# Reading a nanobody interface on ribosomal protein uS15

One asparagine stands out on the target, small ribosomal subunit protein uS15 from Tropheryma whipplei. It sits in a mostly helical patch and shares hydrogen bonds with all three binding loops (CDR1, CDR2 and CDR3) of our starting nanobody. Every structure and binding verdict here is computed from a model, not measured.

Target: MARKLDMDKGAIISEYGLSKGDTGSPEVQIALLTARIARLTQHLKEHSFDHHSRRGLMLMVGRRRRLLSYLHGVDVSRYRAILSNLGLRR

Starting nanobody: QLQLQESGPGLVKPSETLSLTCTVSGGSVSNVLYNWGWIRQPPGKGLEWIGHINFLGITNYNPSLENRVTISVDTSKNQFSLKLSSVTAADTAVYYCARIPITATSPLDFNYRGQGTLVTVSS

Co-folded model of the target and the binder:
């Protein structure tokens, strides 16, 4: 799992049109998680018995919440901006 | 190389709907890291943010305009659009489409903008 994620950073950058140098910011990570969450949520509407994917969704939601909490603690302006830009609730 | 091009009628009658389209080339409207927005500049005034749309189709509108604005995206044509209803002479402006990074803290912090198109509201 972790090795696959490391190997996939280049593909994620290409797939989502990221700049080569902007892969580590909390905003980028939150945006990428938001995209993956949306995709997996749609998958689970059609495959409700896929418990492996459902657990993965719950883990990604938790990670996004922790990143948002981190951003809130270090820079309220960036926190409010990313919520608005992605259409997320507090 | 990213390019944004506004298109649409340059003259709109009062009370009708202003309709503009932005064609994106050299990039994708589905890019998760950008909002796609509309801004305008009335004659002799500063830039005014109208609204933007993200890759999920979620919109944010300027509260002063929100009951008259619709922004939509057409991923198959790589375009996004503005409709502004019930226009008056006050809506005469140069309209720009723009790409706004997800990291922007102001909706006017775009990193790319089209050349702009003048829309005049007149009888």
């Amino acid at each position: 799992m972790a090795r696959k994620l490391d190997m996939d950073k280049g593909a994620i950058i290409s797939e989502y049109g990221l700049s080569k140098g902007d892969t580590g910011s909390p905003e980028v990570q939150i945006a990428l998680l938001t995209a993956r969450i949306a995709r997996l949520t749609q998958h689970l509407k059609e495959h409700s018995f896929d418990h492996h994917s459902r657990r993965g969704l719950m883990l990604m939601v938790g990670r996004r919440r922790r990143l948002l909490s981190y951003l809130h603690g270090v820079d309220v302006s960036r926190y409010r901006a990313i919520l608005s830009n992605l259409g997320l609730r507090r | 190389q990213l390019q944004l091009q506004e298109s649409g009628p340059g003259l709109v009658k009062p009370s009708e709907t202003l309709s503009l389209t932005c064609t994106v080339s050299g990039g994708s409207v589905s890019n998760v890291l950008y909002n796609w927005g509309w801004i305008r500049q009335p004659p002799g005034k500063g830039l005014e943010w109208i609204g933007h749309i993200n890759f999920l189709g979620i919109t944010n509108y300027n509260p002063s305009l929100e009951n008259r604005v619709t922004i939509s995206v057409d991923t198959s044509k790589n375009q996004f659009s503005l409709k502004l209803s019930s226009v008056t002479a006050a809506d005469t402006a140069v309209y720009y489409c723009a790409r706004i990074p997800i990291t922007a803290t102001s909706p006017l912090d775009f990193n790319y903008r089209g050349q702009g198109t003048l829309v005049t509201v007149s009888s």

Numbering is sequential along each chain, not by antibody convention. Each candidate alters the parent sequence, the best nanobody so far, which stays in place unless a candidate beats it.

## The loops around target Asn85

In the binder, Asn35 hydrogen-bonds to target Asn85, Leu56 grazes target Thr34 and Ala38, and Thr105 rests on target Arg78 and Ala81. Do serine, glutamine and valine in their respective places improve recognition?

Prediction: No, recognition is about the same. Ser35 loses the bond, Gln56 stays peripheral, and Val105 meets target Ser77 and Arg78. The lost bond may be dispensable.

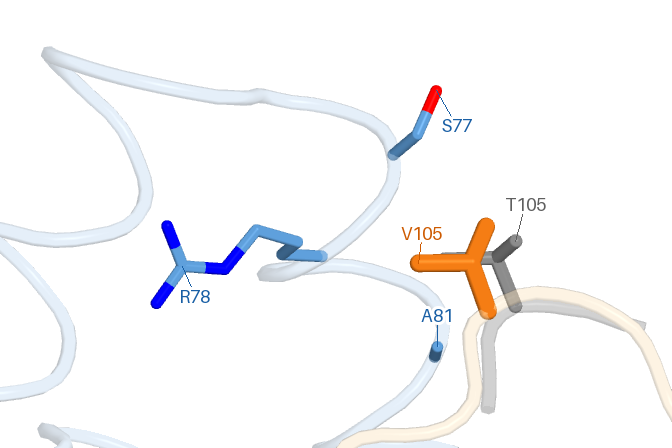
Valine (orange) in place of Thr105 (gray), with target Ser77, Arg78 and Ala81 (blue). In every panel, a dashed line is a polar contact in that particular model; the description keeps to bonds found in a majority of the models.

Asn54 bonds to the target backbone at Asn85 and Leu86, Phe55 touches target Thr34 and Ala35, and Ile102 nestles against target Ile82, Asn85 and Leu86. Is replacing them with leucine, valine and threonine, respectively, beneficial, detrimental or neutral?

Prediction: Strongly detrimental. No reliable binding arrangement emerges, and no single change can be blamed.

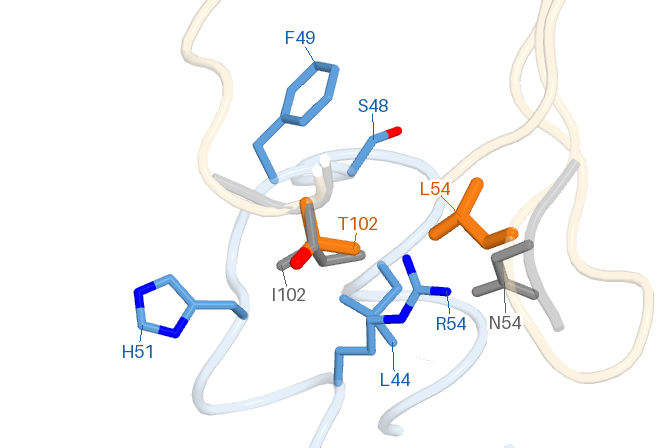
Threonine for Ile102 and leucine for Asn54, parent overlaid, with target Leu44, Phe49 and His51.

Leu33 in CDR1 lies against target Leu18 and Val28. Does threonine in its place help, hurt or do neither?

Prediction: It hurts. Thr33 keeps only target Val28, probably being too short and polar for this greasy patch.

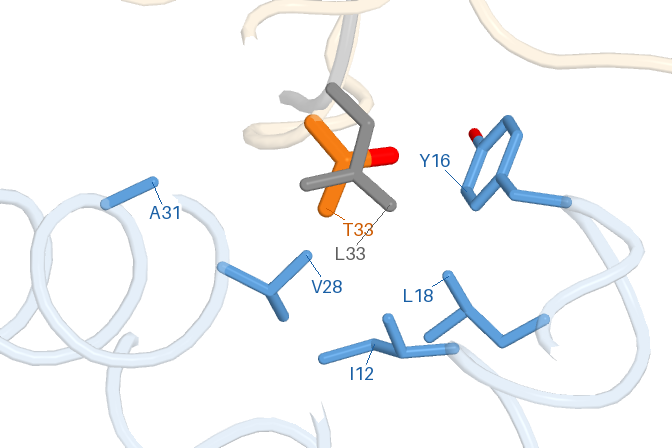
Threonine for Leu33, with target Tyr16, Leu18 and Val28.

Ile102 in CDR3 supplements its packing with a backbone hydrogen bond to target Asn85. Does tyrosine in place of Ile102 make a better binder?

Prediction: No, a far poorer one. The nanobody's placement becomes uncertain; perhaps the ring cannot fit where isoleucine does.

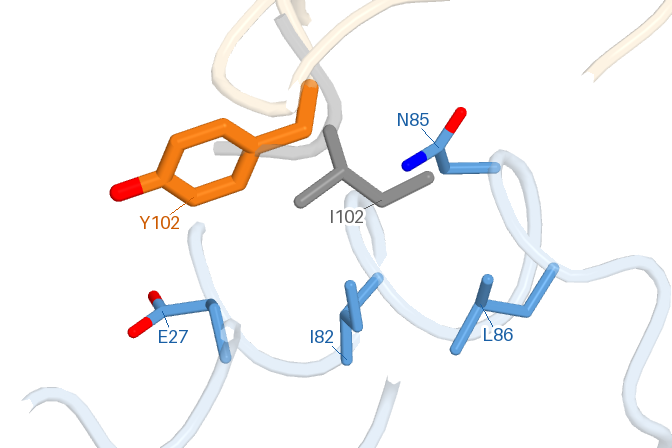
Tyrosine for Ile102, with target Glu27, Ile82, Asn85 and Leu86.

Ile102 and Ala104 bond through their backbones to target Asn85, while Thr105 touches target Arg78 and Ala81. How does a candidate with aspartate at 102 and leucines at 104 and 105 stack up?

Prediction: Far behind, with no dependable pose. Burying a charge at 102 is a plausible cause, though it is not tested alone.

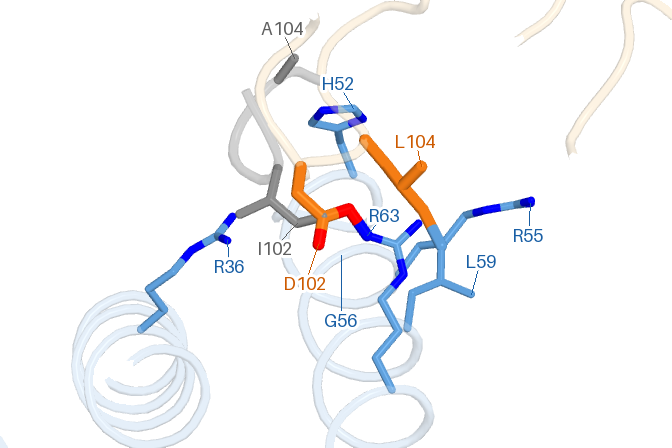
Aspartate for Ile102 and leucine for Ala104, parent overlaid, with target His52, Arg55 and Leu59.

## The target stretch from Ser77 to Gly87

Ile58 touches target Gly87, Asn60 bonds to the backbone of target Ser84, and Asp109 has no lasting partner. Do threonine, lysine and leucine in their respective places improve recognition?

Prediction: No, recognition worsens. Lys60 bonds to target Ser84, but Thr58 only brushes target Gly87. Asn35 and Asn54 also lose their bonds to target Asn85, which may contribute.

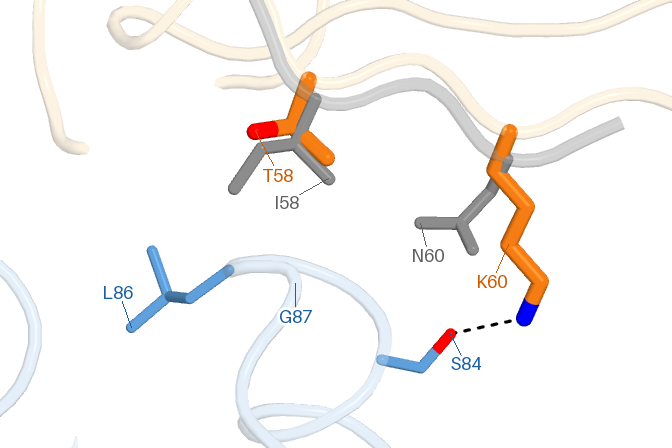
Lysine for Asn60 and threonine for Ile58, with target Ser84, Leu86 and Gly87.

Thr105 in CDR3 leans on target Arg78 and Ala81. Which label fits isoleucine in its place: beneficial, detrimental or neutral?

Prediction: Beneficial, and this becomes the parent sequence. Ile105 touches only target Arg78, so the contacts alone do not explain the gain. It may suit the hydrocarbon stem of that arginine.

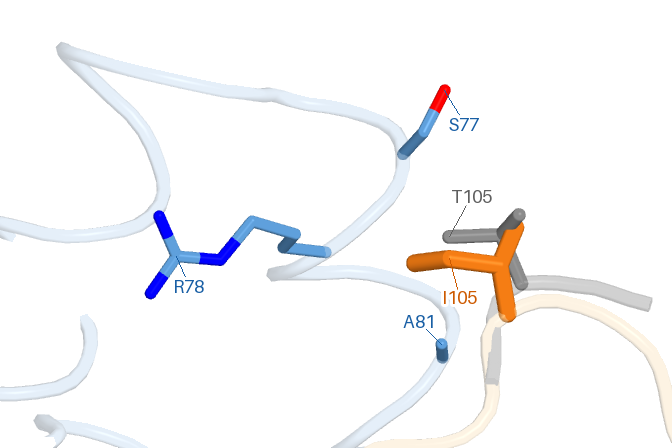
Isoleucine for Thr105, with target Ser77, Arg78 and Ala81.

Thr59 in CDR2 makes no sustained contact with the target. Does alanine in its place help, hurt or do neither?

Prediction: Neither. Ala59 is equally unengaged, which probably explains the indifference.

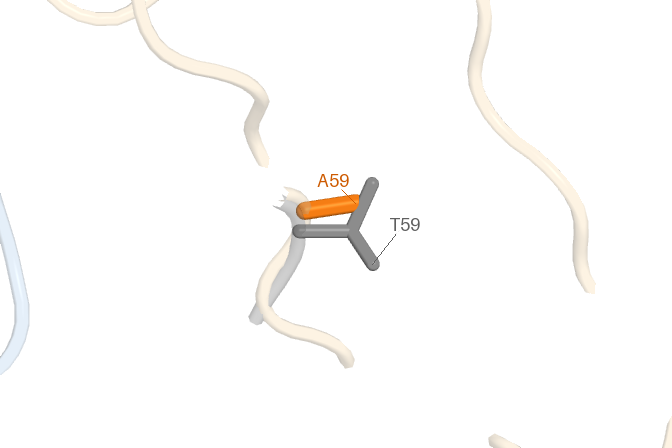
Alanine for Thr59, with no target residue near enough to draw.

Asn35, Asn54 and Asn60 all bond to the target backbone between Ser84 and Leu86. Do leucine, aspartate and lysine, respectively, make a better binder?

Prediction: No, a much poorer one, lacking a trustworthy pose. One possible reason is that aspartate's side chain, unlike asparagine's, cannot donate hydrogen bonds to backbone carbonyls.

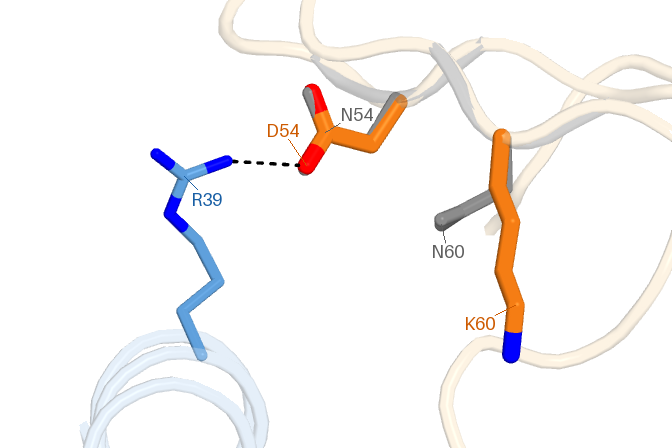
Aspartate for Asn54 and lysine for Asn60, parent overlaid, with target Arg39.

Tyr34 skims target Tyr16, Asn60 bonds to target Ser84, and Ile105 rests on target Arg78. How does a candidate with valine, methionine and aspartate in their respective places compare?

Prediction: Far behind. Met60 lies against target Ser84, but Val34 and Asp105 find no stable partners. Ala104 also loses its bond to target Asn85, suggesting a loosened CDR3.

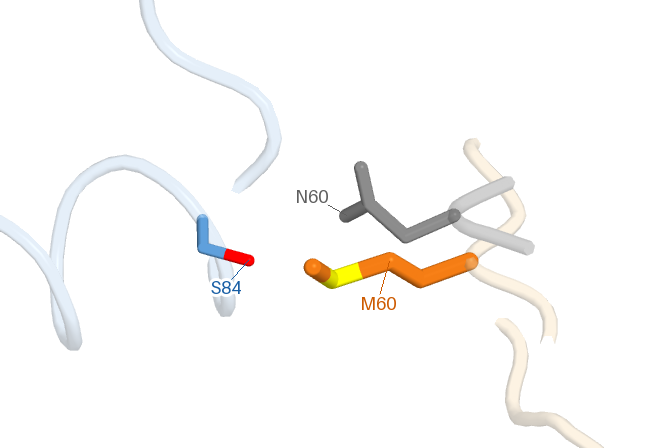
Methionine for Asn60, with target Ser84.

## The surfaces around target Val28 and Arg78

In this parent sequence, Leu33 touches target Tyr16 and Val28. Does tryptophan in place of Leu33 improve recognition?

Prediction: No, recognition worsens. Trp33 spreads across target residues including Ile12, Val28 and Leu32, and bonds to the target backbone at Met7 and Asp8. However, Val32 and Ile102 each lose some packing, so its bulk may unsettle the fit.

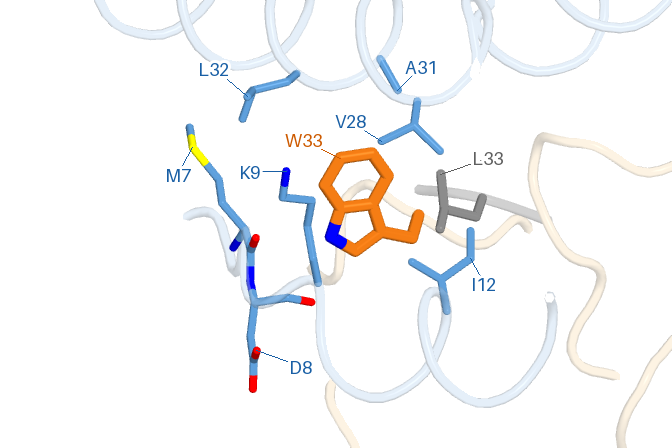
Tryptophan for Leu33, with target Met7, Asp8, Ile12 and Val28.

Ile105 sits against target Arg78. Is aspartate in its place, with nothing else altered, beneficial, detrimental or neutral?

Prediction: Strongly detrimental. Despite the opposite charges, no salt bridge forms: Asp105 disengages and the nanobody shifts. This spot appears to reward packing over charge pairing.

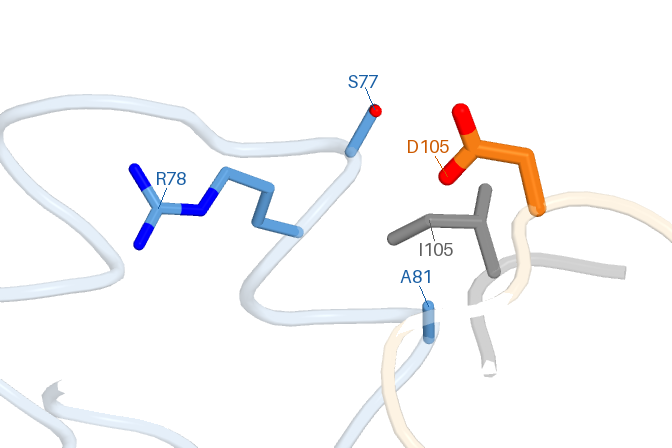
Aspartate for Ile105, with target Ser77, Arg78 and Ala81.

## CDR2 and its neighbors

Asn54 bonds to the backbone of target Asn85 and Leu86. Does threonine in its place help, hurt or do neither?

Prediction: It hurts. Thr54 touches target Leu86 but makes neither bond, probably because it lacks the amide's reach.

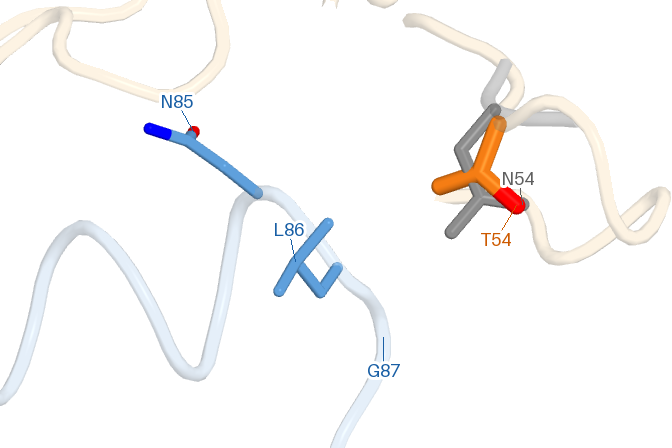
Threonine for Asn54, with target Asn85, Leu86 and Gly87.

Asn35 and Asn60 bond to the target backbone at Asn85 and Ser84, while Ser106 has no regular partner. Do leucine at 35, lysine at 60 and asparagine at 106 make a better binder?

Prediction: Yes, and all three enter the parent sequence. Leu35 rests on target Asn85, Lys60 on target Ser84, and Asn106 stays free, while Ile105 gains target Ala81. Improved packing may be responsible. Leu35 and Lys60 also appear in the poor candidate carrying Asp54, which strengthens suspicion of that aspartate.

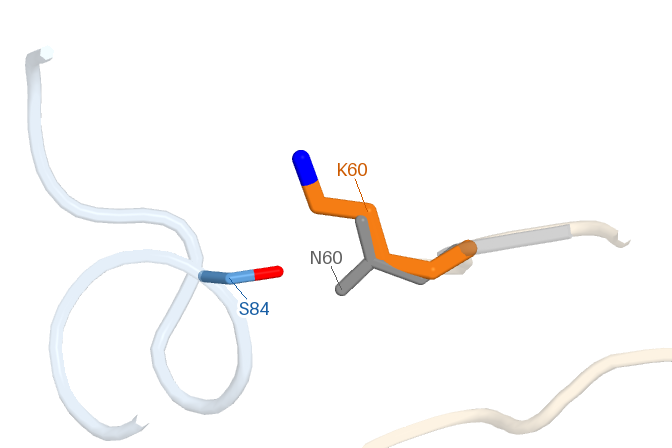
Lysine for Asn60, with target Ser84.

Val29 has no lasting contact, Leu56 grazes target Thr34, Ala38 and Leu86, and Ile58 touches target Gly87. How does a candidate with isoleucine, phenylalanine and leucine in their respective places stack up?

Prediction: Slightly ahead, and all three carry forward. Phe56 takes over target Thr34 and Ala35 from Phe55, Leu58 makes only glancing contacts, and Ile29 remains unengaged. Trading contacts in this way may explain why the gain is small.

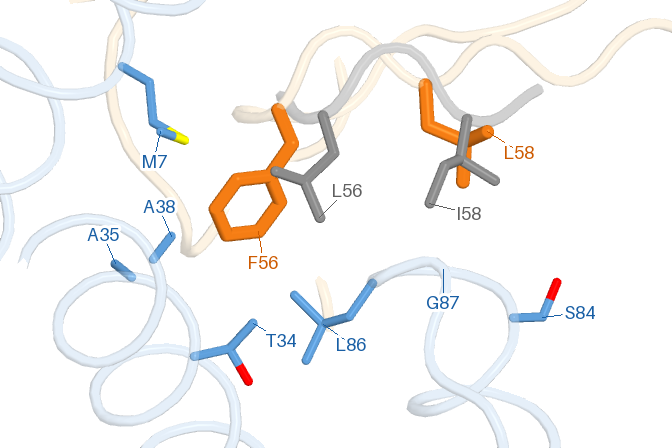
Phenylalanine for Leu56 and leucine for Ile58, with target Thr34, Ala35 and Gly87.

## Packing across the target's helices

Leu35 touches target Asn85, Phe56 covers target Thr34 and Ala35, and Ile105 now spans target Ser77, Arg78 and Ala81. Do aspartate, glutamate and threonine, respectively, improve recognition?

Prediction: No, recognition worsens sharply, and the model cannot place the nanobody with confidence. Putting acids at packing positions probably carries a heavy cost in shedding their water.

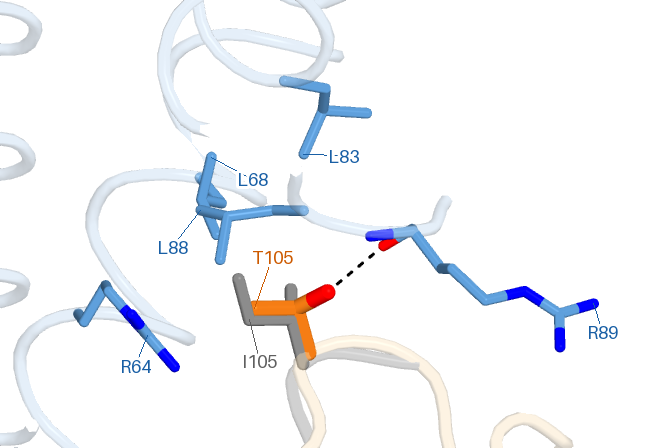
Threonine for Ile105, parent overlaid, with target Arg64, Leu68 and Leu83.

Ser30 is unengaged, Leu33 touches target Leu18, Val28 and Leu32, and Phe56 covers target Thr34 and Ala35. Are tyrosines at 30 and 33, with methionine at 56, beneficial, detrimental or neutral?

Prediction: Detrimental. Both tyrosines reach the target's N-terminal region, and Met56 meets target Thr34 and Leu86. The nanobody shifts and Ile102 loses target Ala31 and Ile82, which may outweigh the new contacts.

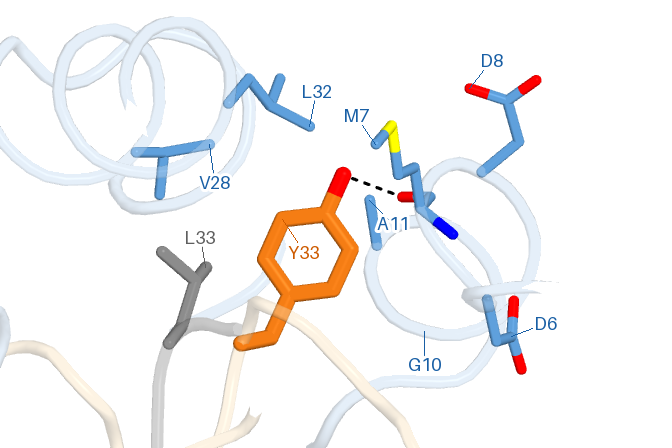
Tyrosine for Leu33, with target Met7, Gly10, Ala11 and Val28.

Ile105 lies along target Ser77, Arg78 and Ala81. Does restoring threonine alone help, hurt or do neither?

Prediction: Neither, so isoleucine stays. Thr105 keeps target Arg78 and Ala81. Isoleucine's earlier advantage seems to depend on context, and the acids look like the real trouble in the candidate with Asp35 and Glu56.

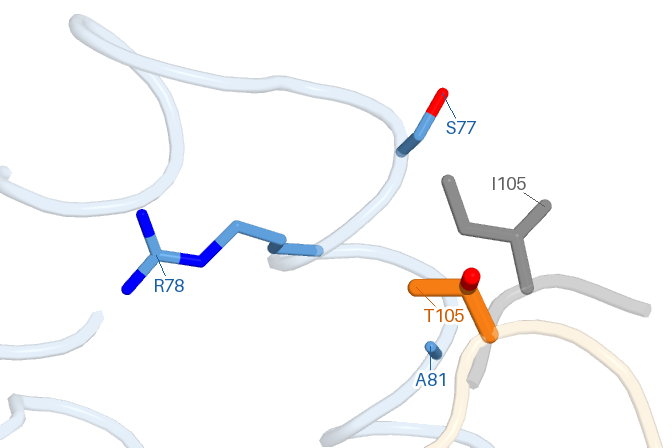
Threonine for Ile105, with target Ser77, Arg78 and Ala81.

## The whole interface

The best design carries Ile29, Leu35, Phe56, Leu58, Lys60, Ile105 and Asn106. It is predicted to bind far better than the starting nanobody, with a confidently modelled interface.

Final nanobody: QLQLQESGPGLVKPSETLSLTCTVSGGSISNVLYLWGWIRQPPGKGLEWIGHINFFGLTKYNPSLENRVTISVDTSKNQFSLKLSSVTAADTAVYYCARIPITAINPLDFNYRGQGTLVTVSS

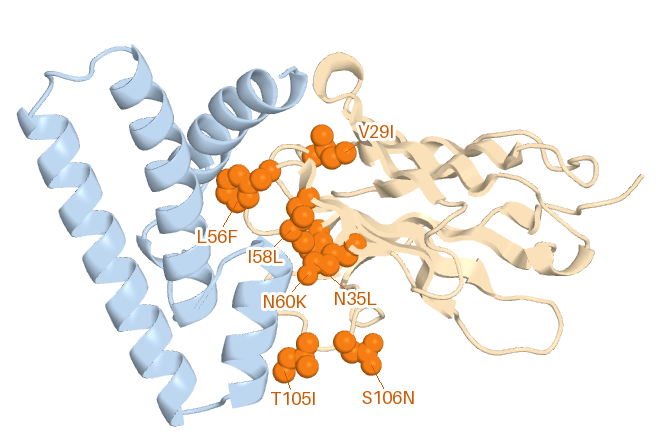
The final complex, with the target pale blue, the binder pale orange and the altered side chains as orange spheres.

The predictions favor hydrogen bonds around target Asn85, surrounded by well-fitted nonpolar side chains. In the binder, that means isoleucine at 102, asparagine at 54, and backbone bonds from 102 and 104. Val32 and Leu33 cover the patch around target Val28 and Leu32, while position 105 suits an uncharged, branched residue: isoleucine or, in the final setting, threonine. Leu35 with Lys60, and more modestly Phe56, are favored only as members of their groups of changes.

The predictions argue against tyrosine at 102, threonine at 33 or 54, large aromatics at 33 and aspartate at 105, and less directly against acids at the other packing positions. Extra contacts are not expected to help if they cost Ile102 its fit.